Scientist: The target is the DivIVA domain-containing protein from Dactylosporangium.

Target sequence: MSEFATTFRGYNRTEVDAFVRTASDALASADPARHAQARADAQAVTFHTAWRGYDRVDVDHYLRRIAKGRPDDR

Starting minibinder sequence: SEQKRALLAAADRHFDAIERVFRDPGLSNEQASRRIAAIIASLLEEVRRLGARELEPGIPEMRDALQKARDERDLEALREIRRAFRAGIRRL

Predicted structure:
């Protein structure tokens, strides 16, 4: 289960959890092609709304982080 | 806001009533389901009166989930549903 907050009319939790699992596996690999695909997937993905789902603000923030990659904070 | 405060108060009153239905050992599943449906119908009336139209489409599914949770005596599910509904109000 992902650590996003749950709210009324949020993103479908099953869909978000599946995305997070796949993206996390890709980013944990050493394969740059899989990293690029995960970033592209984060830009393209959409989730259905459920009566109880993950907070859209929290999930959108996570997607933006994946889509942009990890910027150099220095 | 005045709307959010009124909605939270209404939610708490109705969920307190639902919790009493969950905790009443004398109610059959059918009786409990009827009471939960009546309480949720009253909550929907308050949601409409307070102008929170964005909350309306999810309320039937919430009713169904509460009825299922009561059938299973799942008080944790009740608490999670209450938290989620309150969070939705705060996001208005």
């Amino acid at each position: 289960m992902s650590e996003f907050a749950t709210t009324f009319r949020g993103y479908n939790r099953t869909e978000v959890d599946a995305f997070v699992r796949t993206a996390s596996d890709a980013l944990a690999s050493a394969d740059p092609a899989r990293h690029a695909q995960a970033r592209a997937d984060a830009q393209a993905v959409t989730f259905h709304t459920a009566w109880r789902g993950y907070d859209r603000v929290d999930v959108d923030h996570y997607l933006r982080r994946i889509a942009k990659g990890r910027p150099d904070d220095r | 806001s005045e709307q959010k405060r009124a909605l939270l108060a209404a939610a708490d009153r109705h969920f307190d009533a639902i919790e009493r239905v969950f905790r009443d050992p004398g109610l059959s599943n059918e009786q409990a389901s009827r009471r939960i449906a009546a309480i949720i119908a009253s909550l929907l009336e308050e949601v409409r009166r307070l102008g929170a139209r964005e909350l309306e489409p999810g309320i039937p599914e919430m009713r169904d989930a509460l009825q299922k949770a009561r059938d299973e005596r799942d008080l944790e599910a009740l608490r999670e549903i209450r938290r989620a509904f309150r969070a939705g109000i705060r996001r208005l």

Colleague: All the structures and effects on binding are computed estimates, and none has been tested experimentally.

Scientist: Does A87E in the binder tend to improve binding or spoil it?

Colleague: It is predicted to spoil it. A87, on binder helix 4, rests against target T7, and with glutamate there the binder has no reliable placement. A negative charge may be unwelcome so near target D55. The starting design stays as the template, meaning the best design so far, on which each mutation is made.

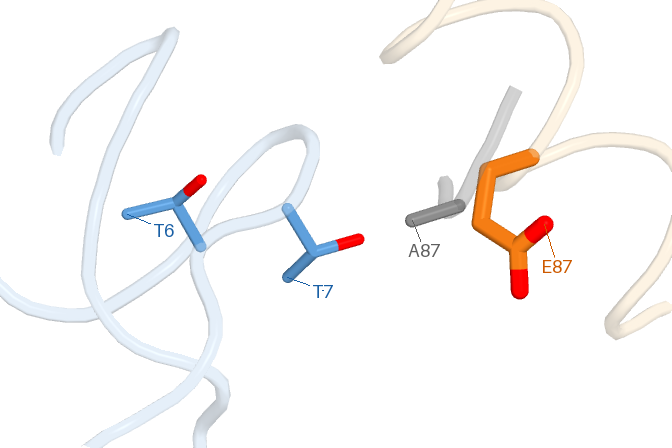
A87E beside target T6 and T7, with the old side chain gray, the new one orange and target residues blue. Each close-up shows one of several predicted models, with close polar atoms joined by dashes; the text goes by what most predictions agree on, which may be fewer bonds.

Scientist: What would you expect E80Y to do to the strength of binding?

Colleague: Probably weaken it, by the prediction. Binder E80, on helix 4, only grazes target R52, yet the tyrosine design has no convincing bound arrangement. Glutamate may offer a loose attraction to that arginine which a bulky, neutral ring cannot supply.

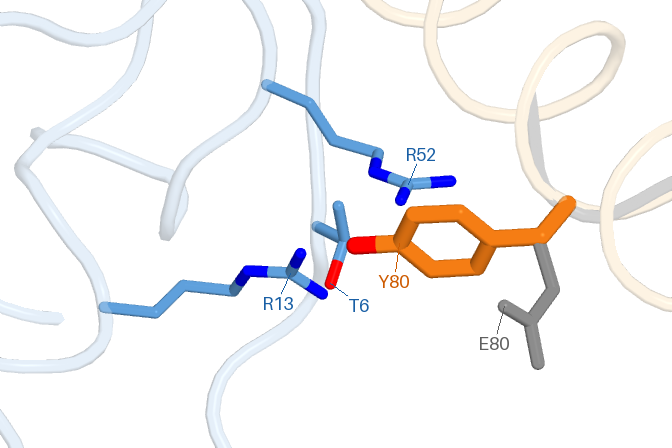
E80Y laid onto the template's pose, with target T6, R13 and R52.

Scientist: F85D: good idea or bad idea for binding?

Colleague: Bad idea; predicted binding drops. F85 on binder helix 4 packs against target F8, ring against ring. With aspartate, it is unclear how the chains would meet. The likely cost is losing nonpolar surface while putting a charge where water has trouble reaching it.

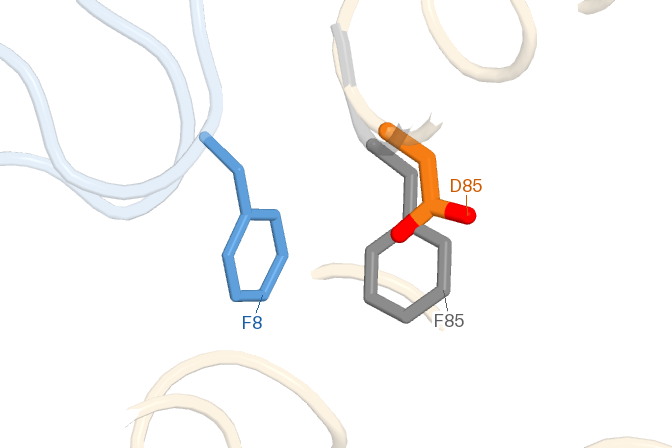
F85D superimposed on the template's pose, next to target F8.

Scientist: Does F85H, which keeps a ring there, help or hurt?

Colleague: It is predicted to hurt. Where the template has binder F85 against target F8, this design yields no trustworthy complex. Histidine is smaller and more polar than phenylalanine, which suggests that a ring alone is not enough and that hydrophobic bulk matters.

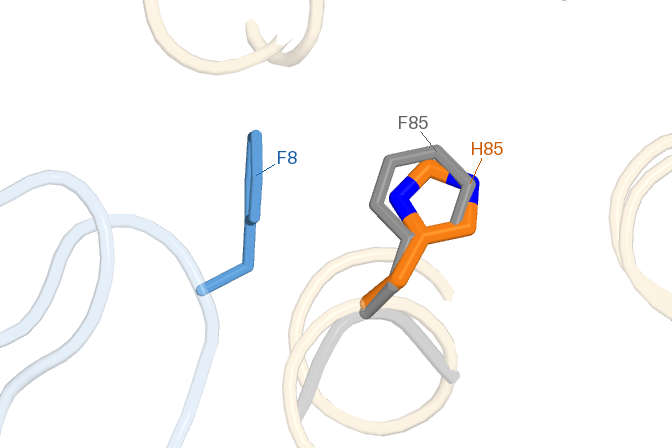
F85H and target F8, shown in the template's pose.

Scientist: What should R91I do to binding, if anything?

Colleague: I would expect it to weaken it. R91 on binder helix 4 forms a salt bridge with target D55. Isoleucine has neither the charge nor the reach for that pairing, which may be why this design's position on the target is uncertain.

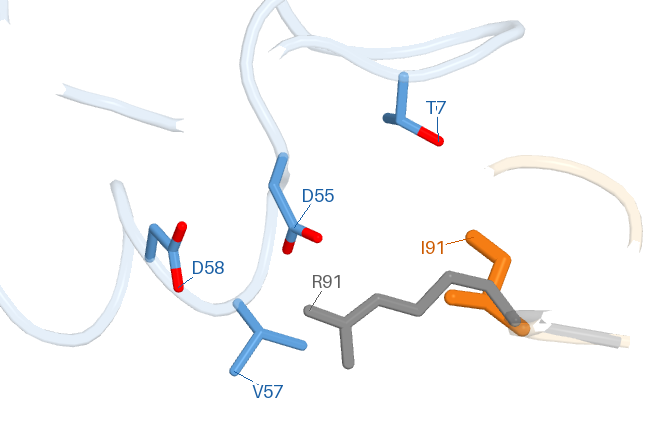
R91I overlaid on the template's pose, with target T7, D55, V57 and D58.

Scientist: Is I59Q a good or a bad idea?

Colleague: A bad one; modeled binding falls. I59, on binder helix 3, just brushes target F8, and the glutamine design does not dock convincingly. Even that marginal contact may belong to a hydrophobic patch where a polar amide fits poorly.

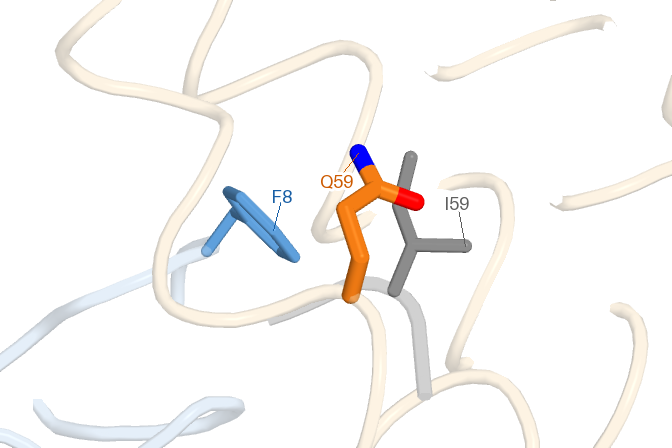
I59Q alongside target F8.

Scientist: Would E61Y tend to improve binding or spoil it?

Colleague: Spoil it, according to the prediction. E61 on binder helix 3 lies against target W51. Tyrosine might seem a natural partner for tryptophan, but no dependable binding mode emerges. Perhaps the flexible glutamate fits along the ring, with its charge in water, in a way that tyrosine cannot copy.

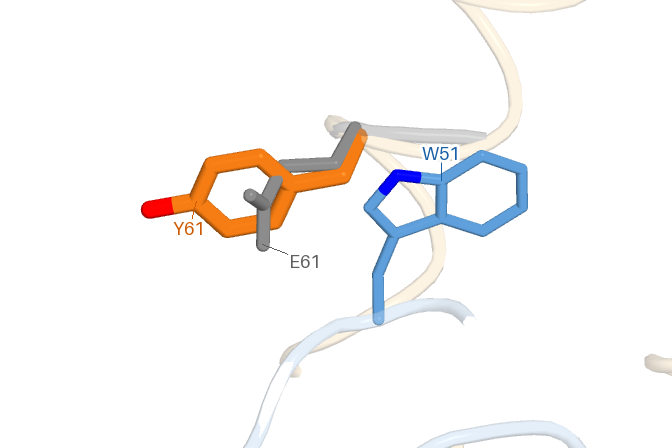
E61Y placed in the template's pose, beside target W51.

Scientist: What effect do you expect from G58R?

Colleague: Weaker binding is predicted. Binder G58, on helix 3, sits just within reach of target F8, R9 and W51. With arginine, the complex is poorly defined. Glycine has no side chain, so I infer that it permits a close approach that arginine obstructs.

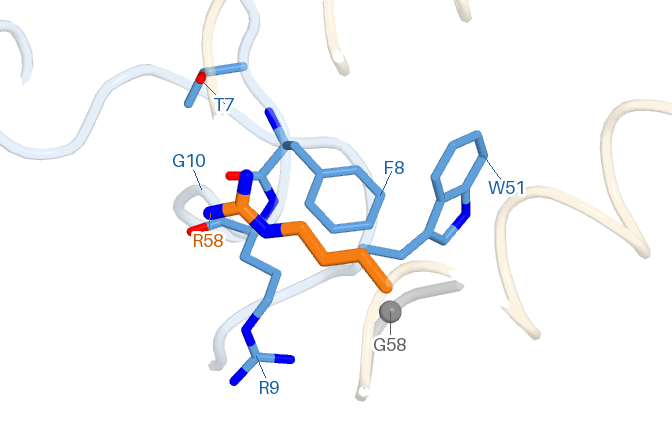
G58R laid onto the template's pose, among target T7, F8, R9, G10 and W51.

Scientist: And I59F, good or bad for binding?

Colleague: Good; predicted affinity rises. Where isoleucine hardly reaches target F8, binder F59 packs against it. A larger hydrophobic side chain seems to fill the space beside that ring, which also fits the poorer result with polar glutamine. The I59F design becomes the template.

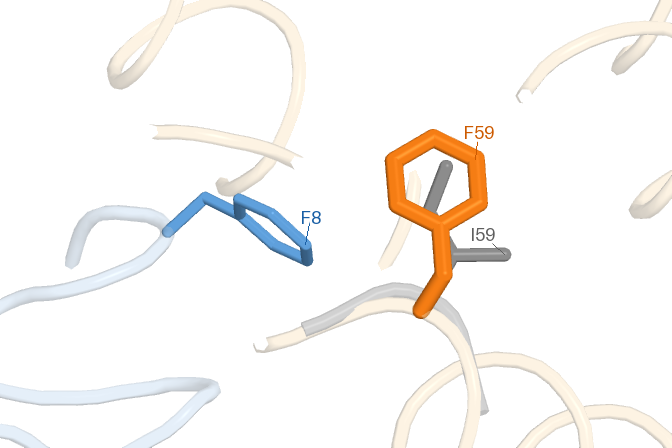
I59F alongside target F8.

Scientist: Does F85V improve on that template or spoil it?

Colleague: It spoils predicted binding badly. The packing of binder F85 on target F8 gives way to an unresolved interface. Valine is hydrophobic but short, and its branched shape suits helices less well. Taken with aspartate and histidine, it suggests this position needs both size and nonpolar character.

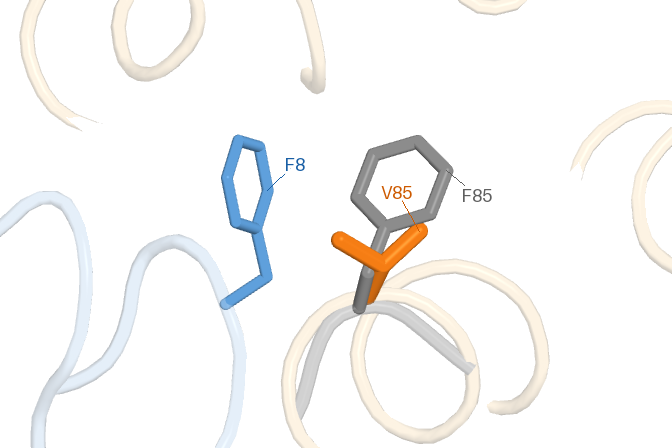
F85V superimposed on the template's pose, with target F8.

Scientist: What would D74N do to binding strength, if anything?

Colleague: Probably strengthen it, the prediction says. Binder position 74 lies in a loop, and neither aspartate nor asparagine keeps a steady contact with the target. Elsewhere, binder A84 gains packing on target T6, while binder G88 loses its backbone hydrogen bond to target T7. These contacts don't clearly explain the gain. D74N joins I59F in the template.

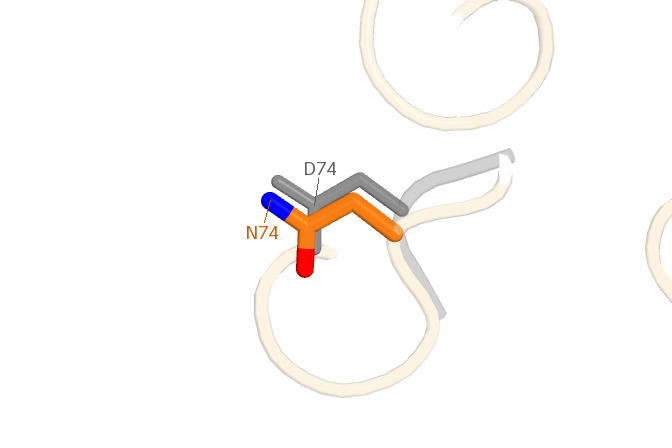
D74N, with no target residue close enough to be drawn.

Scientist: A87H: good idea or bad?

Colleague: Very good; predicted affinity rises sharply. Alanine simply packs on target T7. Binder H87 keeps that packing, hydrogen bonds to T7 and also rests against target D55. Elsewhere, binder E54 gains a backbone hydrogen bond to target R9, and the one from binder G88 to target T7 returns. Histidine plausibly suits this polar patch because it offers reach and hydrogen bonding without glutamate's negative charge. A87H is carried into the template.

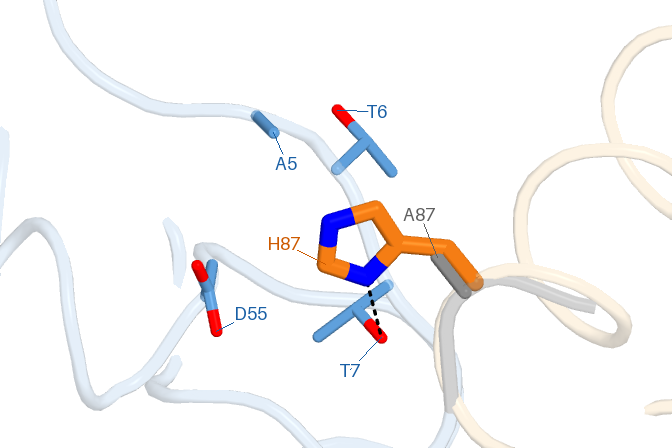
A87H with target A5, T6, T7 and D55.

Scientist: Is E80W likely to help binding or harm it?

Colleague: It is predicted to harm it greatly. Binder E80 has only a glancing contact with target R52, but tryptophan leaves the docking in doubt. As with tyrosine, the cause could be added bulk, lost negative charge or both. The template keeps E80.

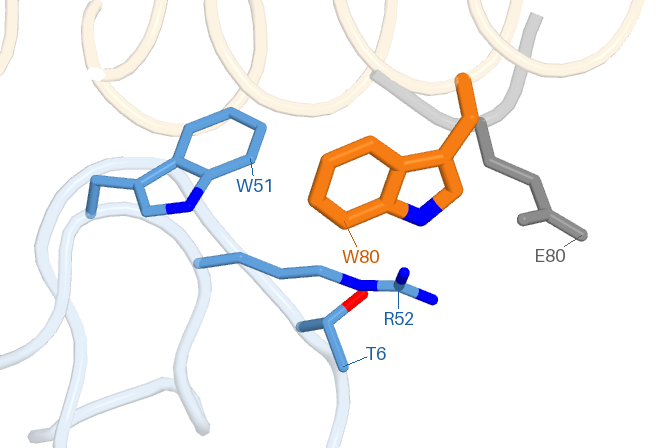
E80W near target T6, W51 and R52.

Scientist: How would you expect R91V to affect binding?

Colleague: It should weaken it, going by the modeled complex. In this template, binder R91 makes its salt bridge with target D55 and packs on target V57. Valine only skims target T7 and D55. Binder H87 picks up a hydrogen bond to D55, apparently too little to compensate. As with isoleucine, arginine's length and charge seem to be missed, and R91 stays.

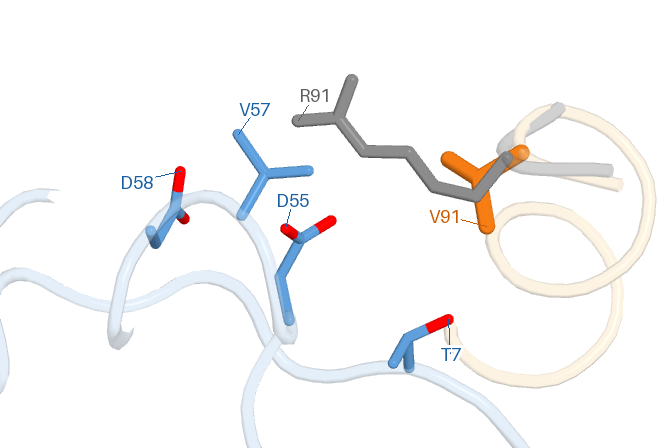
R91V with target T7, D55, V57 and D58.

Scientist: Is G58P a good or a bad move for binding?

Colleague: Very bad; computed binding drops steeply. Binder P58 packs on target F8, R9 and W51, which glycine scarcely touches, so the contacts alone don't explain the loss. Proline may distort helix 3 or, as arginine might, crowd a tight spot. More contact need not mean a better fit.

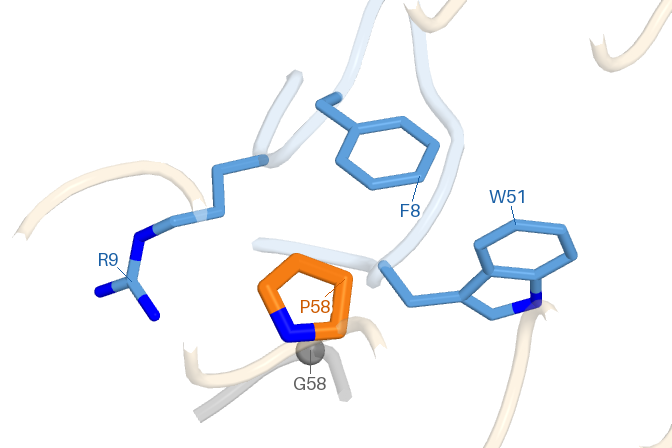
G58P beside target F8, R9 and W51.

Scientist: Does E61K tend to improve binding or spoil it?

Colleague: It is predicted to spoil it severely. Binder E61 packs on target W51, whereas the lysine design finds no clear seat on the target. Lysine also has a flexible carbon chain, so flexibility alone seems insufficient. The reversed charge may be unfavorable near target R52.

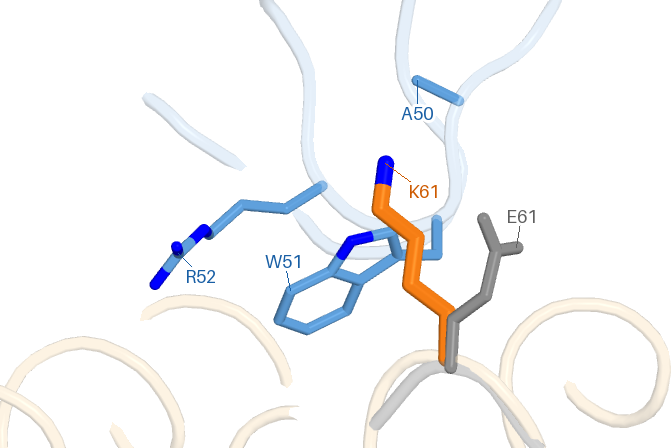
E61K overlaid on the template's pose, with target A50, W51 and R52.

Scientist: And what would you expect from E61L?

Colleague: Much weaker predicted binding. Leucine could in principle replace glutamate's packing on target W51, but the bound arrangement is again uncertain. Since aromatic, positive and aliphatic replacements all do worse, glutamate's charge or shape probably matters in a way its packing doesn't reveal.

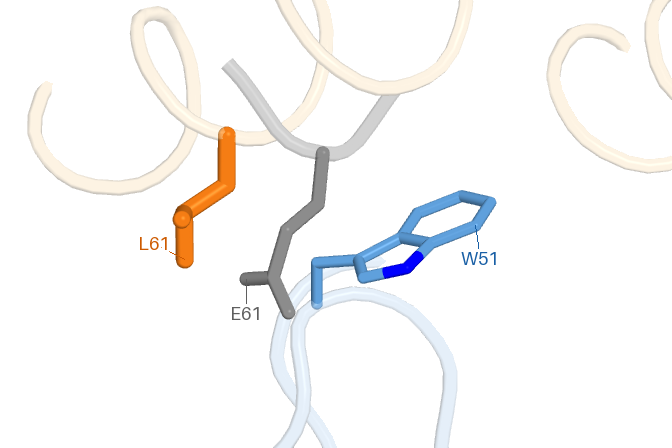
E61L next to target W51.

Scientist: Which design comes out best overall?

Colleague: The one carrying I59F+D74N+A87H. It is predicted to bind far better than the starting design, and its interface is modeled with confidence.

Final sequence: SEQKRALLAAADRHFDAIERVFRDPGLSNEQASRRIAAIIASLLEEVRRLGARELEPGFPEMRDALQKARDERNLEALREIRRAFRHGIRRL

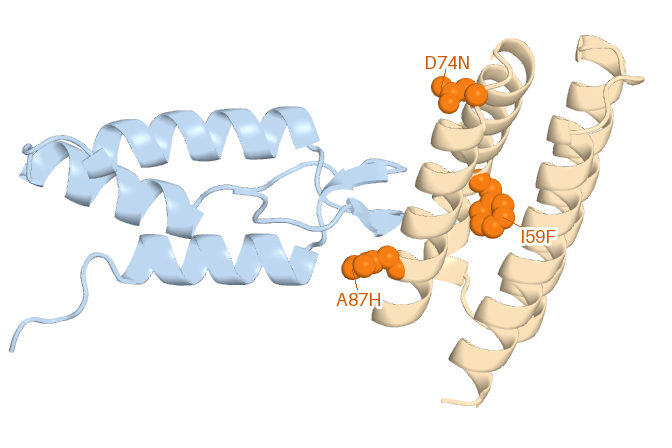
The whole final complex, with the target pale blue, the binder pale orange and the side chains of I59F+D74N+A87H as orange spheres.

Scientist: So what does this target want from a binder?

Colleague: The predictions favor hydrophobic cover from helices 3 and 4 for target F8 and W51. Binder L55, F59, M62 and F85 gather around F8, with phenylalanine the best residue tried at both 59 and 85. Binder M62, A65 and I81 meet W51, along with E61, which is best left as glutamate.

They also favor polar pairing along the target's T6 to F8 strand and the nearby loops. Binder A84 makes a backbone-to-backbone hydrogen bond with target F8 and packs on target T6, T7 and R52. Binder G88 and E54 add backbone hydrogen bonds to target T7 and R9, respectively, and binder P57 rests on R9. Histidine at binder 87 engages target T7 and D55, while the long, positive arginine at 91 pairs with D55. Away from the interface, asparagine is preferred to aspartate at binder 74, for unclear reasons.

In the binder, the predictions argue against smaller or polar residues at 85, glutamine at 59, glutamate at 87, branched hydrophobic residues at 91, and arginine or proline in place of G58. They also warn against adding aromatic rings indiscriminately: one is favored at 59, beside target F8, but those tried in place of binder E61 and E80 are not.